Interviewer: The target is L-fuculose-phosphate aldolase from Methanocella: MWREIAYWGKKLDDAGLVSSRFGNISVRTKNGLLIKRSGVMLGNIQGPEDLVEVGLHPSDDEDDSIESLASTETPSHCAIYLSTNARAIIHAHPRFGIIESLLQKDEVKPLDSEGLPFLGTIPIIDGETGSQLLYDNVSRLFSTGKYKGALNRGHGSFAIGGDLADCFNTTAMIEHSCFVKYHVDLAKK

The starting binder is: MSLREKLLEALKKGEIQSPENVEFVIEENPDVSKEEFREEYLEAMSELLKGLYRRYILKKRRR

The two are predicted to dock like this:
Amino acid sequence: MWREIAYWGKKLDDAGLVSSRFGNISVRTKNGLLIKRSGVMLGNIQGPEDLVEVGLHPSDDEDDSIESLASTETPSHCAIYLSTNARAIIHAHPRFGIIESLLQKDEVKPLDSEGLPFLGTIPIIDGETGSQLLYDNVSRLFSTGKYKGALNRGHGSFAIGGDLADCFNTTAMIEHSCFVKYHVDLAKK
Amino acid sequence: MSLREKLLEALKKGEIQSPENVEFVIEENPDVSKEEFREEYLEAMSELLKGLYRRYILKKRRR
């Protein structure tokens, strides 16, 4: 399991879709999710010790030393897993996705011939990292079953799917479609 | 117990971990539409997520 996360983490880094300590990958486990430890570079996962398995819900009596190692993005992943049948999630920072999330009101409509059939429209949700608003918005959005991915305004993307390959493909297509959208719109000014 | 309260208790106990796990609650409430069920589930989840905020965000900020 850790080798697959490391493989797709490196693919994201090589593609310029994450950088440094930003972004995260998780996969669904029997009793929770496996997610990158806080402070680990996604493109440099070197072993199972760079990951942590956490539960999907709060525990009143749980030792929080393990949870303190997990990313602050963990609650967003929990919200998605509890509201969908997803088995994998990628949170990334596609630069053109971020740009378009700041330029568009509620969604990005791909202009490229592959993006629109693959993604549909790309919804833009609001909510700061670590806010209840974000958790409510991601769970409500993805619970519809309509979307493979979304943009969090000014922050990055969430891609969900049956495996990490699906999540990577969605992340890459979001960036591609937003790149085309941005430049076509700019050329028409 | 309301449907929302039943769903929240099941979530807290780990009896529901995804929408696939809700069959036993649906069977107990056959008159509830699929759309109404989804809304009640999302509201129960919103309440559960407040605990996640305290666990992952507030505790980390105090450090």

Designer: All structures and binding effects here are computed predictions, not laboratory measurements.

Interviewer: What does M45N/L49N do to the binder?

Designer: It is predicted to weaken binding. M45 rests against the target's A79, L82 and S83, and L49 against its A79 and Y135. With two asparagines, the binder cannot be placed reliably, perhaps because polar amides suit this largely greasy patch poorly.

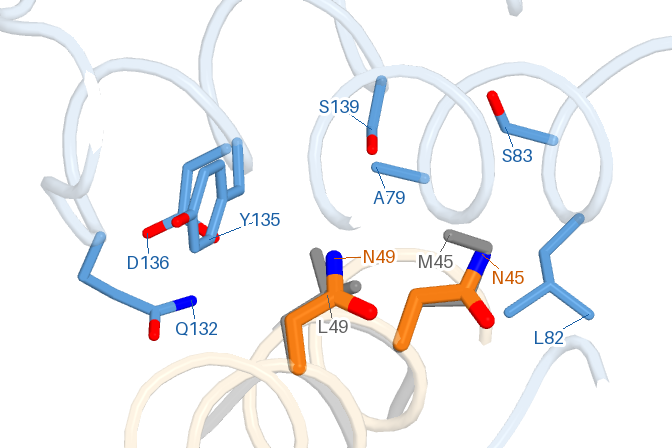
M45N/L49N near target A79, L82 and Y135, with old side chains gray, new ones orange and target residues blue. Here and below, any dashes link polar atoms that lie close in one sampled model; the text goes by what most predictions agree on, which may be fewer bonds.

Interviewer: And E39K/L42R?

Designer: Computed binding goes down. E39 forms a salt bridge with target R140, while L42 lies against target S139 and R140. No dependable complex emerges for the variant; two new positive charges plausibly repel that arginine.

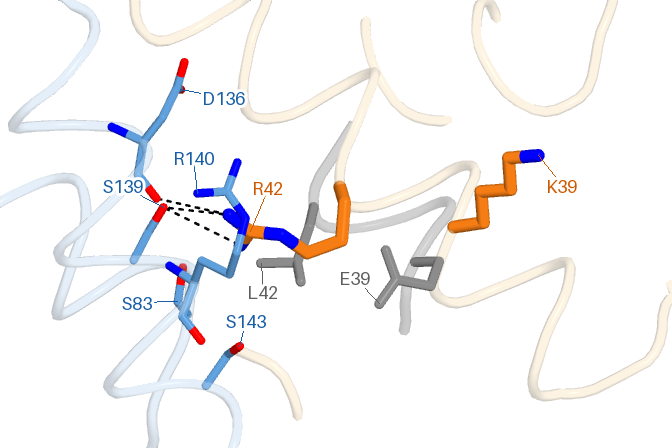
E39K/L42R beside target S139 and R140.

Interviewer: What about L42Y alone?

Designer: The calculation disfavors it. Tyrosine keeps target R140 but loses S139, and binder M45 parts from target A79 and S83. The bulky ring may nudge the helix out of position.

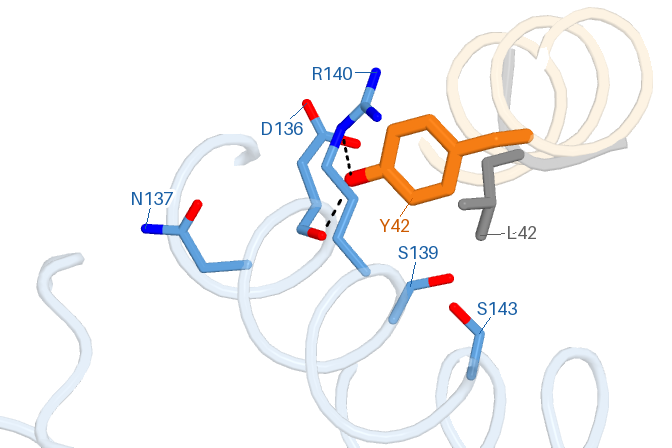
L42Y beside target S139 and R140.

Interviewer: How does E20D fare?

Designer: It is predicted to be helpful, and becomes the template, the base for further mutations. This loop residue goes from simply touching target N85 to hydrogen bonding with it. The shorter side chain probably positions the same acidic group better.

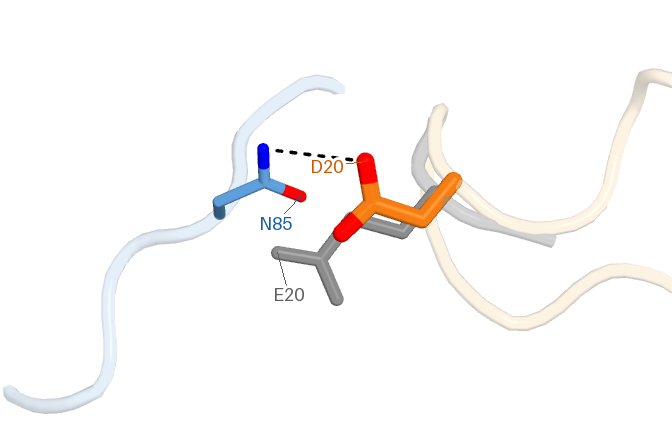
E20D beside target N85.

Interviewer: What happens with L52R?

Designer: A weaker binder is expected. Leucine nestles among the target's H57, P58, P75 and C78. Arginine trades that for a hydrogen bond to the backbone of target G55, and binder L49, I57 and K60 also lose contacts. The pocket seems to prefer a nonpolar occupant.

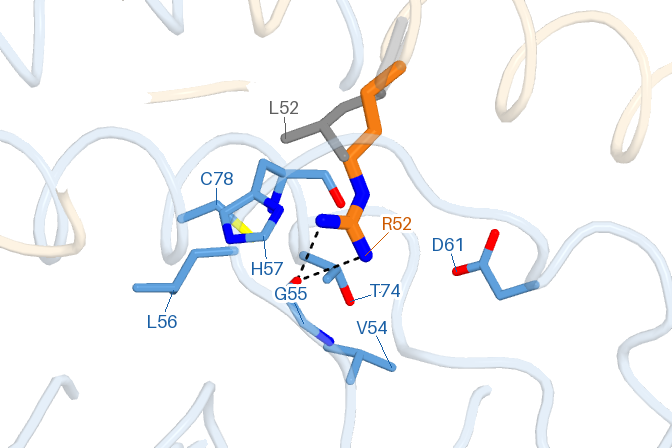
L52R near target G55, H57 and C78.

Interviewer: And L42Q/L48I?

Designer: The pair is predicted to be harmless, with no clear gain, so the template stays. Q42 still lies against target R140 and hydrogen bonds to S139. I48 only grazes target P58 and L82, whereas leucine rested on H57 and P58. Gains and losses may cancel.

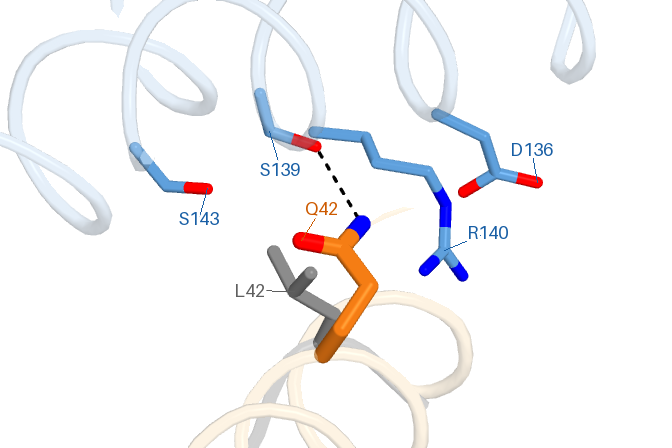
L42Q beside target S139 and R140.

Interviewer: What does P19I/K60N do?

Designer: Computed binding drops sharply. The binder's loop residue P19 sits on target S83 and T84, while K60 touches target S68 and T72 and hydrogen bonds to the A70 backbone. The variant has no trustworthy placement, and neither mutation can be singled out.

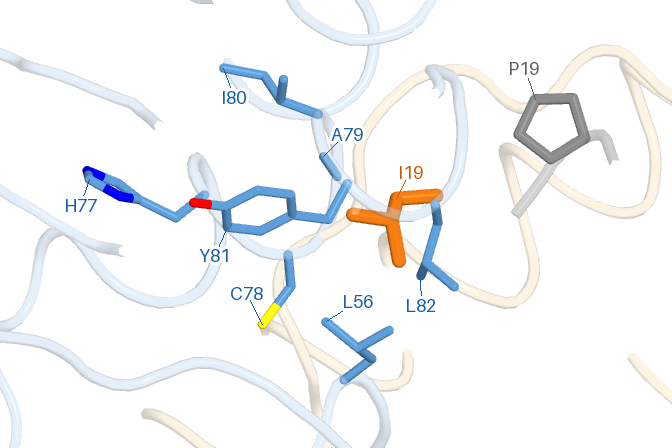
P19I, overlaid on the earlier design's pose, near target L56, Y81 and L82.

Interviewer: How about Y53R/Y56Q?

Designer: It is predicted to be harmful. Like the tyrosine, R53 reaches target Y135 and G130, now hydrogen bonding to the latter's backbone. But Y56 spans target E67, A70, T74 and P75, and glutamine keeps only P75. Binder I57 loses its packing too. Removing the broad ring at 56 may be the cost, though the pair cannot prove it.

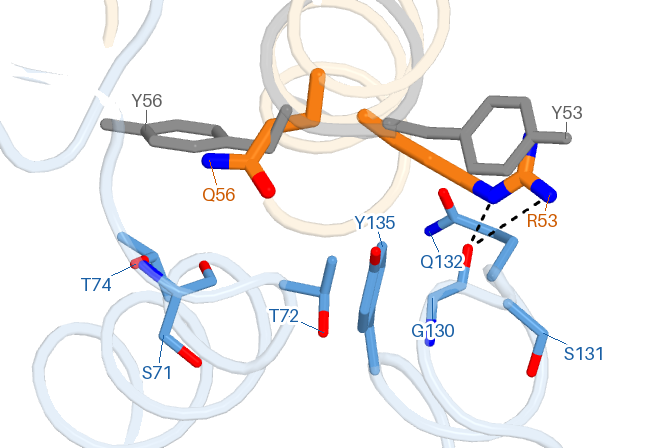
Y53R/Y56Q near target T74, G130 and Y135.

Interviewer: And M45L?

Designer: Computed binding is about unchanged, and the template keeps methionine. Leucine covers the same target residues, L82 and S83, suggesting that either hydrophobic side chain serves.

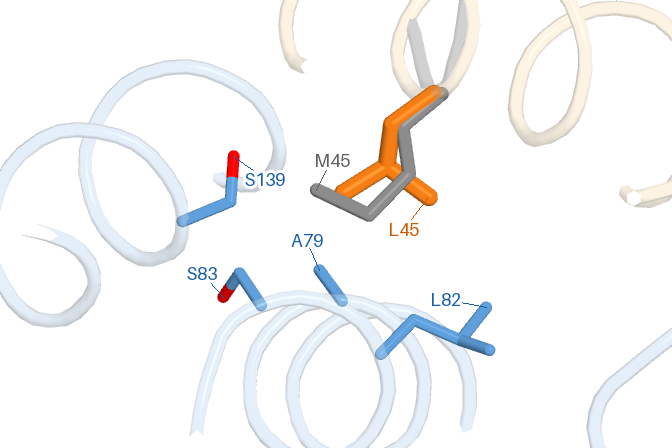
M45L beside target L82 and S83.

Interviewer: What comes of E39K/Y41F?

Designer: This variant is disfavored by the calculation. K39 gives up the salt bridge to target R140, and binder E43 loses its own as well. F41 touches target L82 but lacks the hydroxyl that bonded to its backbone. Either loss of polar pairing could matter.

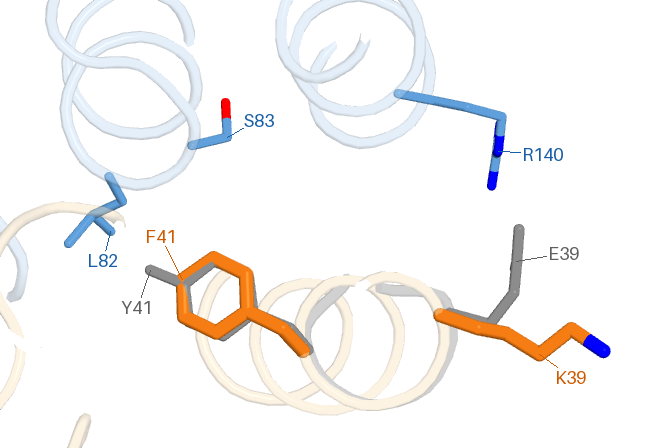
E39K/Y41F near target L82 and R140.

Interviewer: And P19Y/L52A?

Designer: It is expected to be a much weaker binder, and no convincing bound arrangement appears. Alanine probably underfills the leucine's pocket at target H57, P58, P75 and C78, while replacing proline may loosen the loop over target S83 and T84.

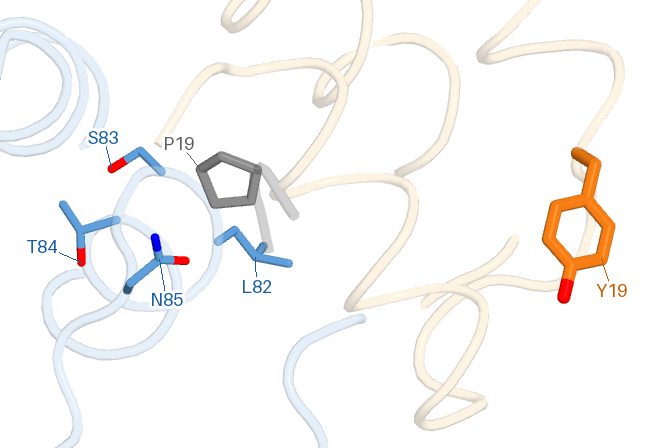
P19Y, overlaid on the earlier design's pose, near target S83 and T84.

Interviewer: What about L52M/Y53I?

Designer: Computed binding goes up, making this the new template. Methionine retains the leucine's pocket partners. I53 keeps target Y135 and exchanges G130 for Q132, while binder R55 picks up target D63 and D64 but loses a salt bridge to E62. These nonpolar shapes may seat the helix better, though their contributions cannot be separated.

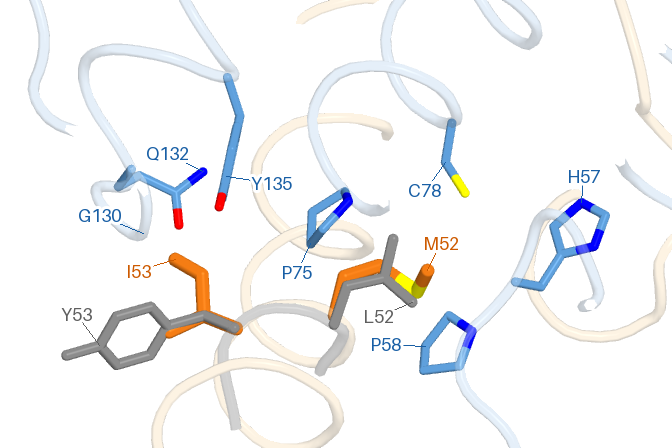
L52M/Y53I near target H57, P75, Q132 and Y135.

Interviewer: How does P19G/Y56K fare?

Designer: It is predicted to weaken binding greatly. G19 makes a backbone hydrogen bond with target T84, and K56 bonds to the backbone of target S71, but the packing of both original rings disappears. The new bonds apparently cannot replace that fitted surface, and glycine may make the loop floppier.

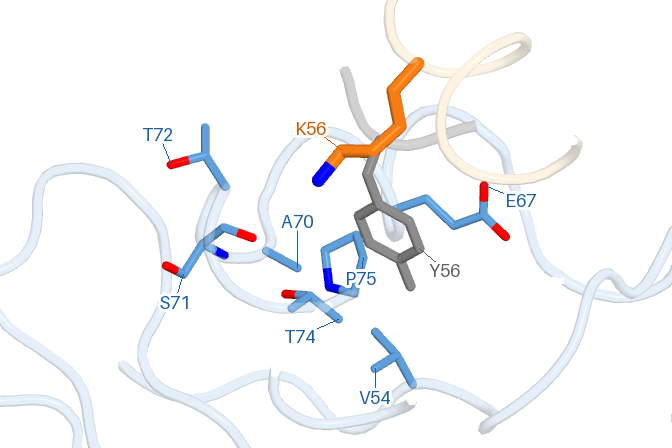
Y56K near target E67, S71 and P75.

Interviewer: And R38Y/L42E?

Designer: Computed binding falls. R38 hydrogen bonds to target S143 and the R140 backbone, whereas tyrosine finds no lasting partner. E42 replaces leucine's packing on target R140 with a salt bridge, but binder E39 and E43 lose theirs. The added acid may merely compete for that arginine.

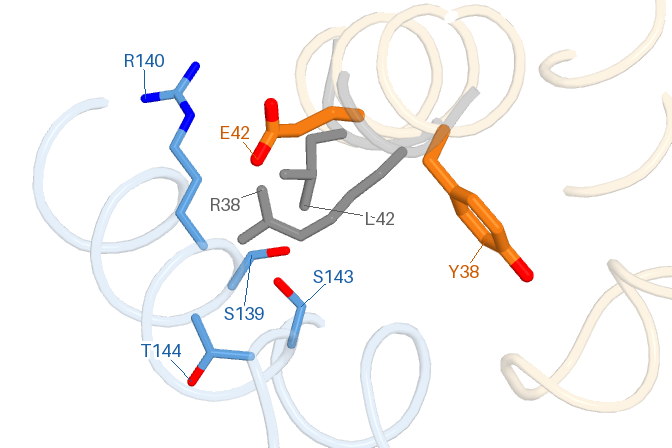
R38Y/L42E near target R140 and S143.

Interviewer: What does L11M/M45L do?

Designer: It is predicted to strengthen binding and is carried forward as the template. L45 holds target L82 and S83 but loses A79. M11 only brushes target H57, whose hydrogen bond passes from the binder's backbone at L11 to K12. Binder P19 also gains target L82. M45L alone was neutral on an earlier template, so L11M or the combination may be responsible; the contacts offer no clear explanation.

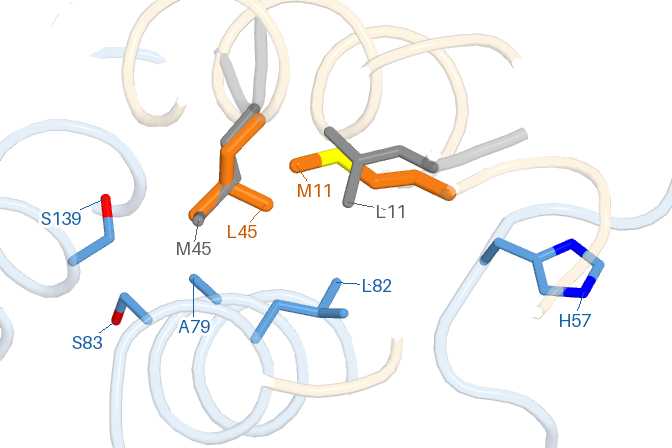
L11M/M45L near target H57, L82 and S83.

Interviewer: And N21Q/I53V?

Designer: The calculation is about indifferent, so the template stands. Neither residue at binder position 21 steadily engages the target. Valine keeps target Y135 and loses Q132, which instead hydrogen bonds to the backbone of binder K50, possibly compensating.

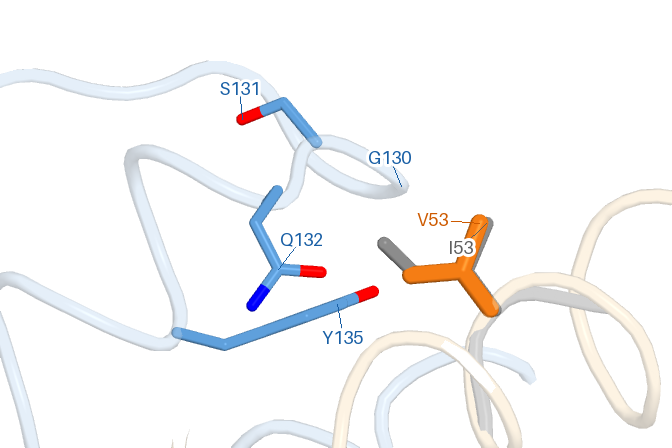
I53V beside target Q132 and Y135.

Interviewer: What about G51F?

Designer: It is predicted to be harmless but no help, and is not kept. Phenylalanine leans on target P58, which glycine hardly reaches, yet binder L48 loses its contact there. One seems simply to replace the other.

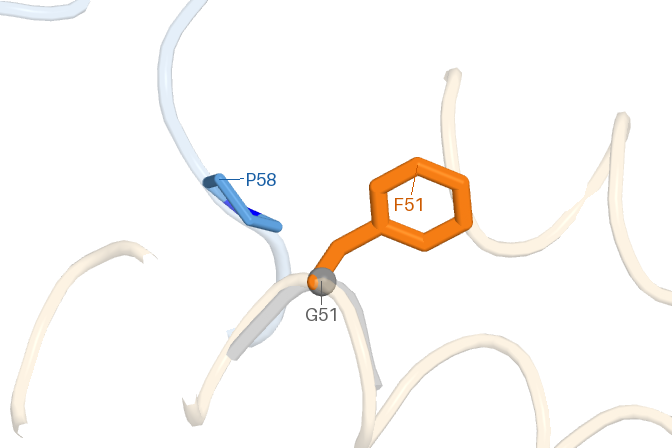
G51F beside target P58.

Interviewer: Which design comes out best overall?

Designer: The one carrying L11M/E20D/M45L/L52M/Y53I, expected to be a far stronger binder than the start, with a confidently predicted interface: MSLREKLLEAMKKGEIQSPDNVEFVIEENPDVSKEEFREEYLEALSELLKGMIRRYILKKRRR

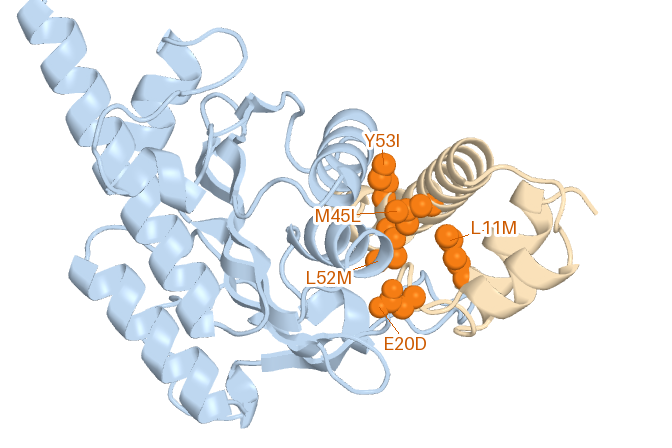
The final complex, with the target pale blue, the binder pale orange and side chains that differ from the start as orange spheres.

Interviewer: So what does this target want from a binder?

Designer: The predictions favor a hydrophobic face on the binder's third helix: leucine or methionine at 45 against target L82 and S83, leucine at 49 and isoleucine or valine at 53 against target Y135, and methionine or leucine at 52 in the pocket by target P75 and C78.

Around that face, they favor binder E39 and E43 pairing with target R140, leucine or possibly glutamine at 42, Y41 bonding to target L82, and aspartate at 20 reaching target N85. Binder P19, Y56 and K60 look worth keeping, although, as for several other positions, the evidence comes only from paired mutations.

They disfavor small or polar replacements in the hydrophobic face, tyrosine at 42, additional charged residues crowding target R140, and trading broad packing for an isolated hydrogen bond.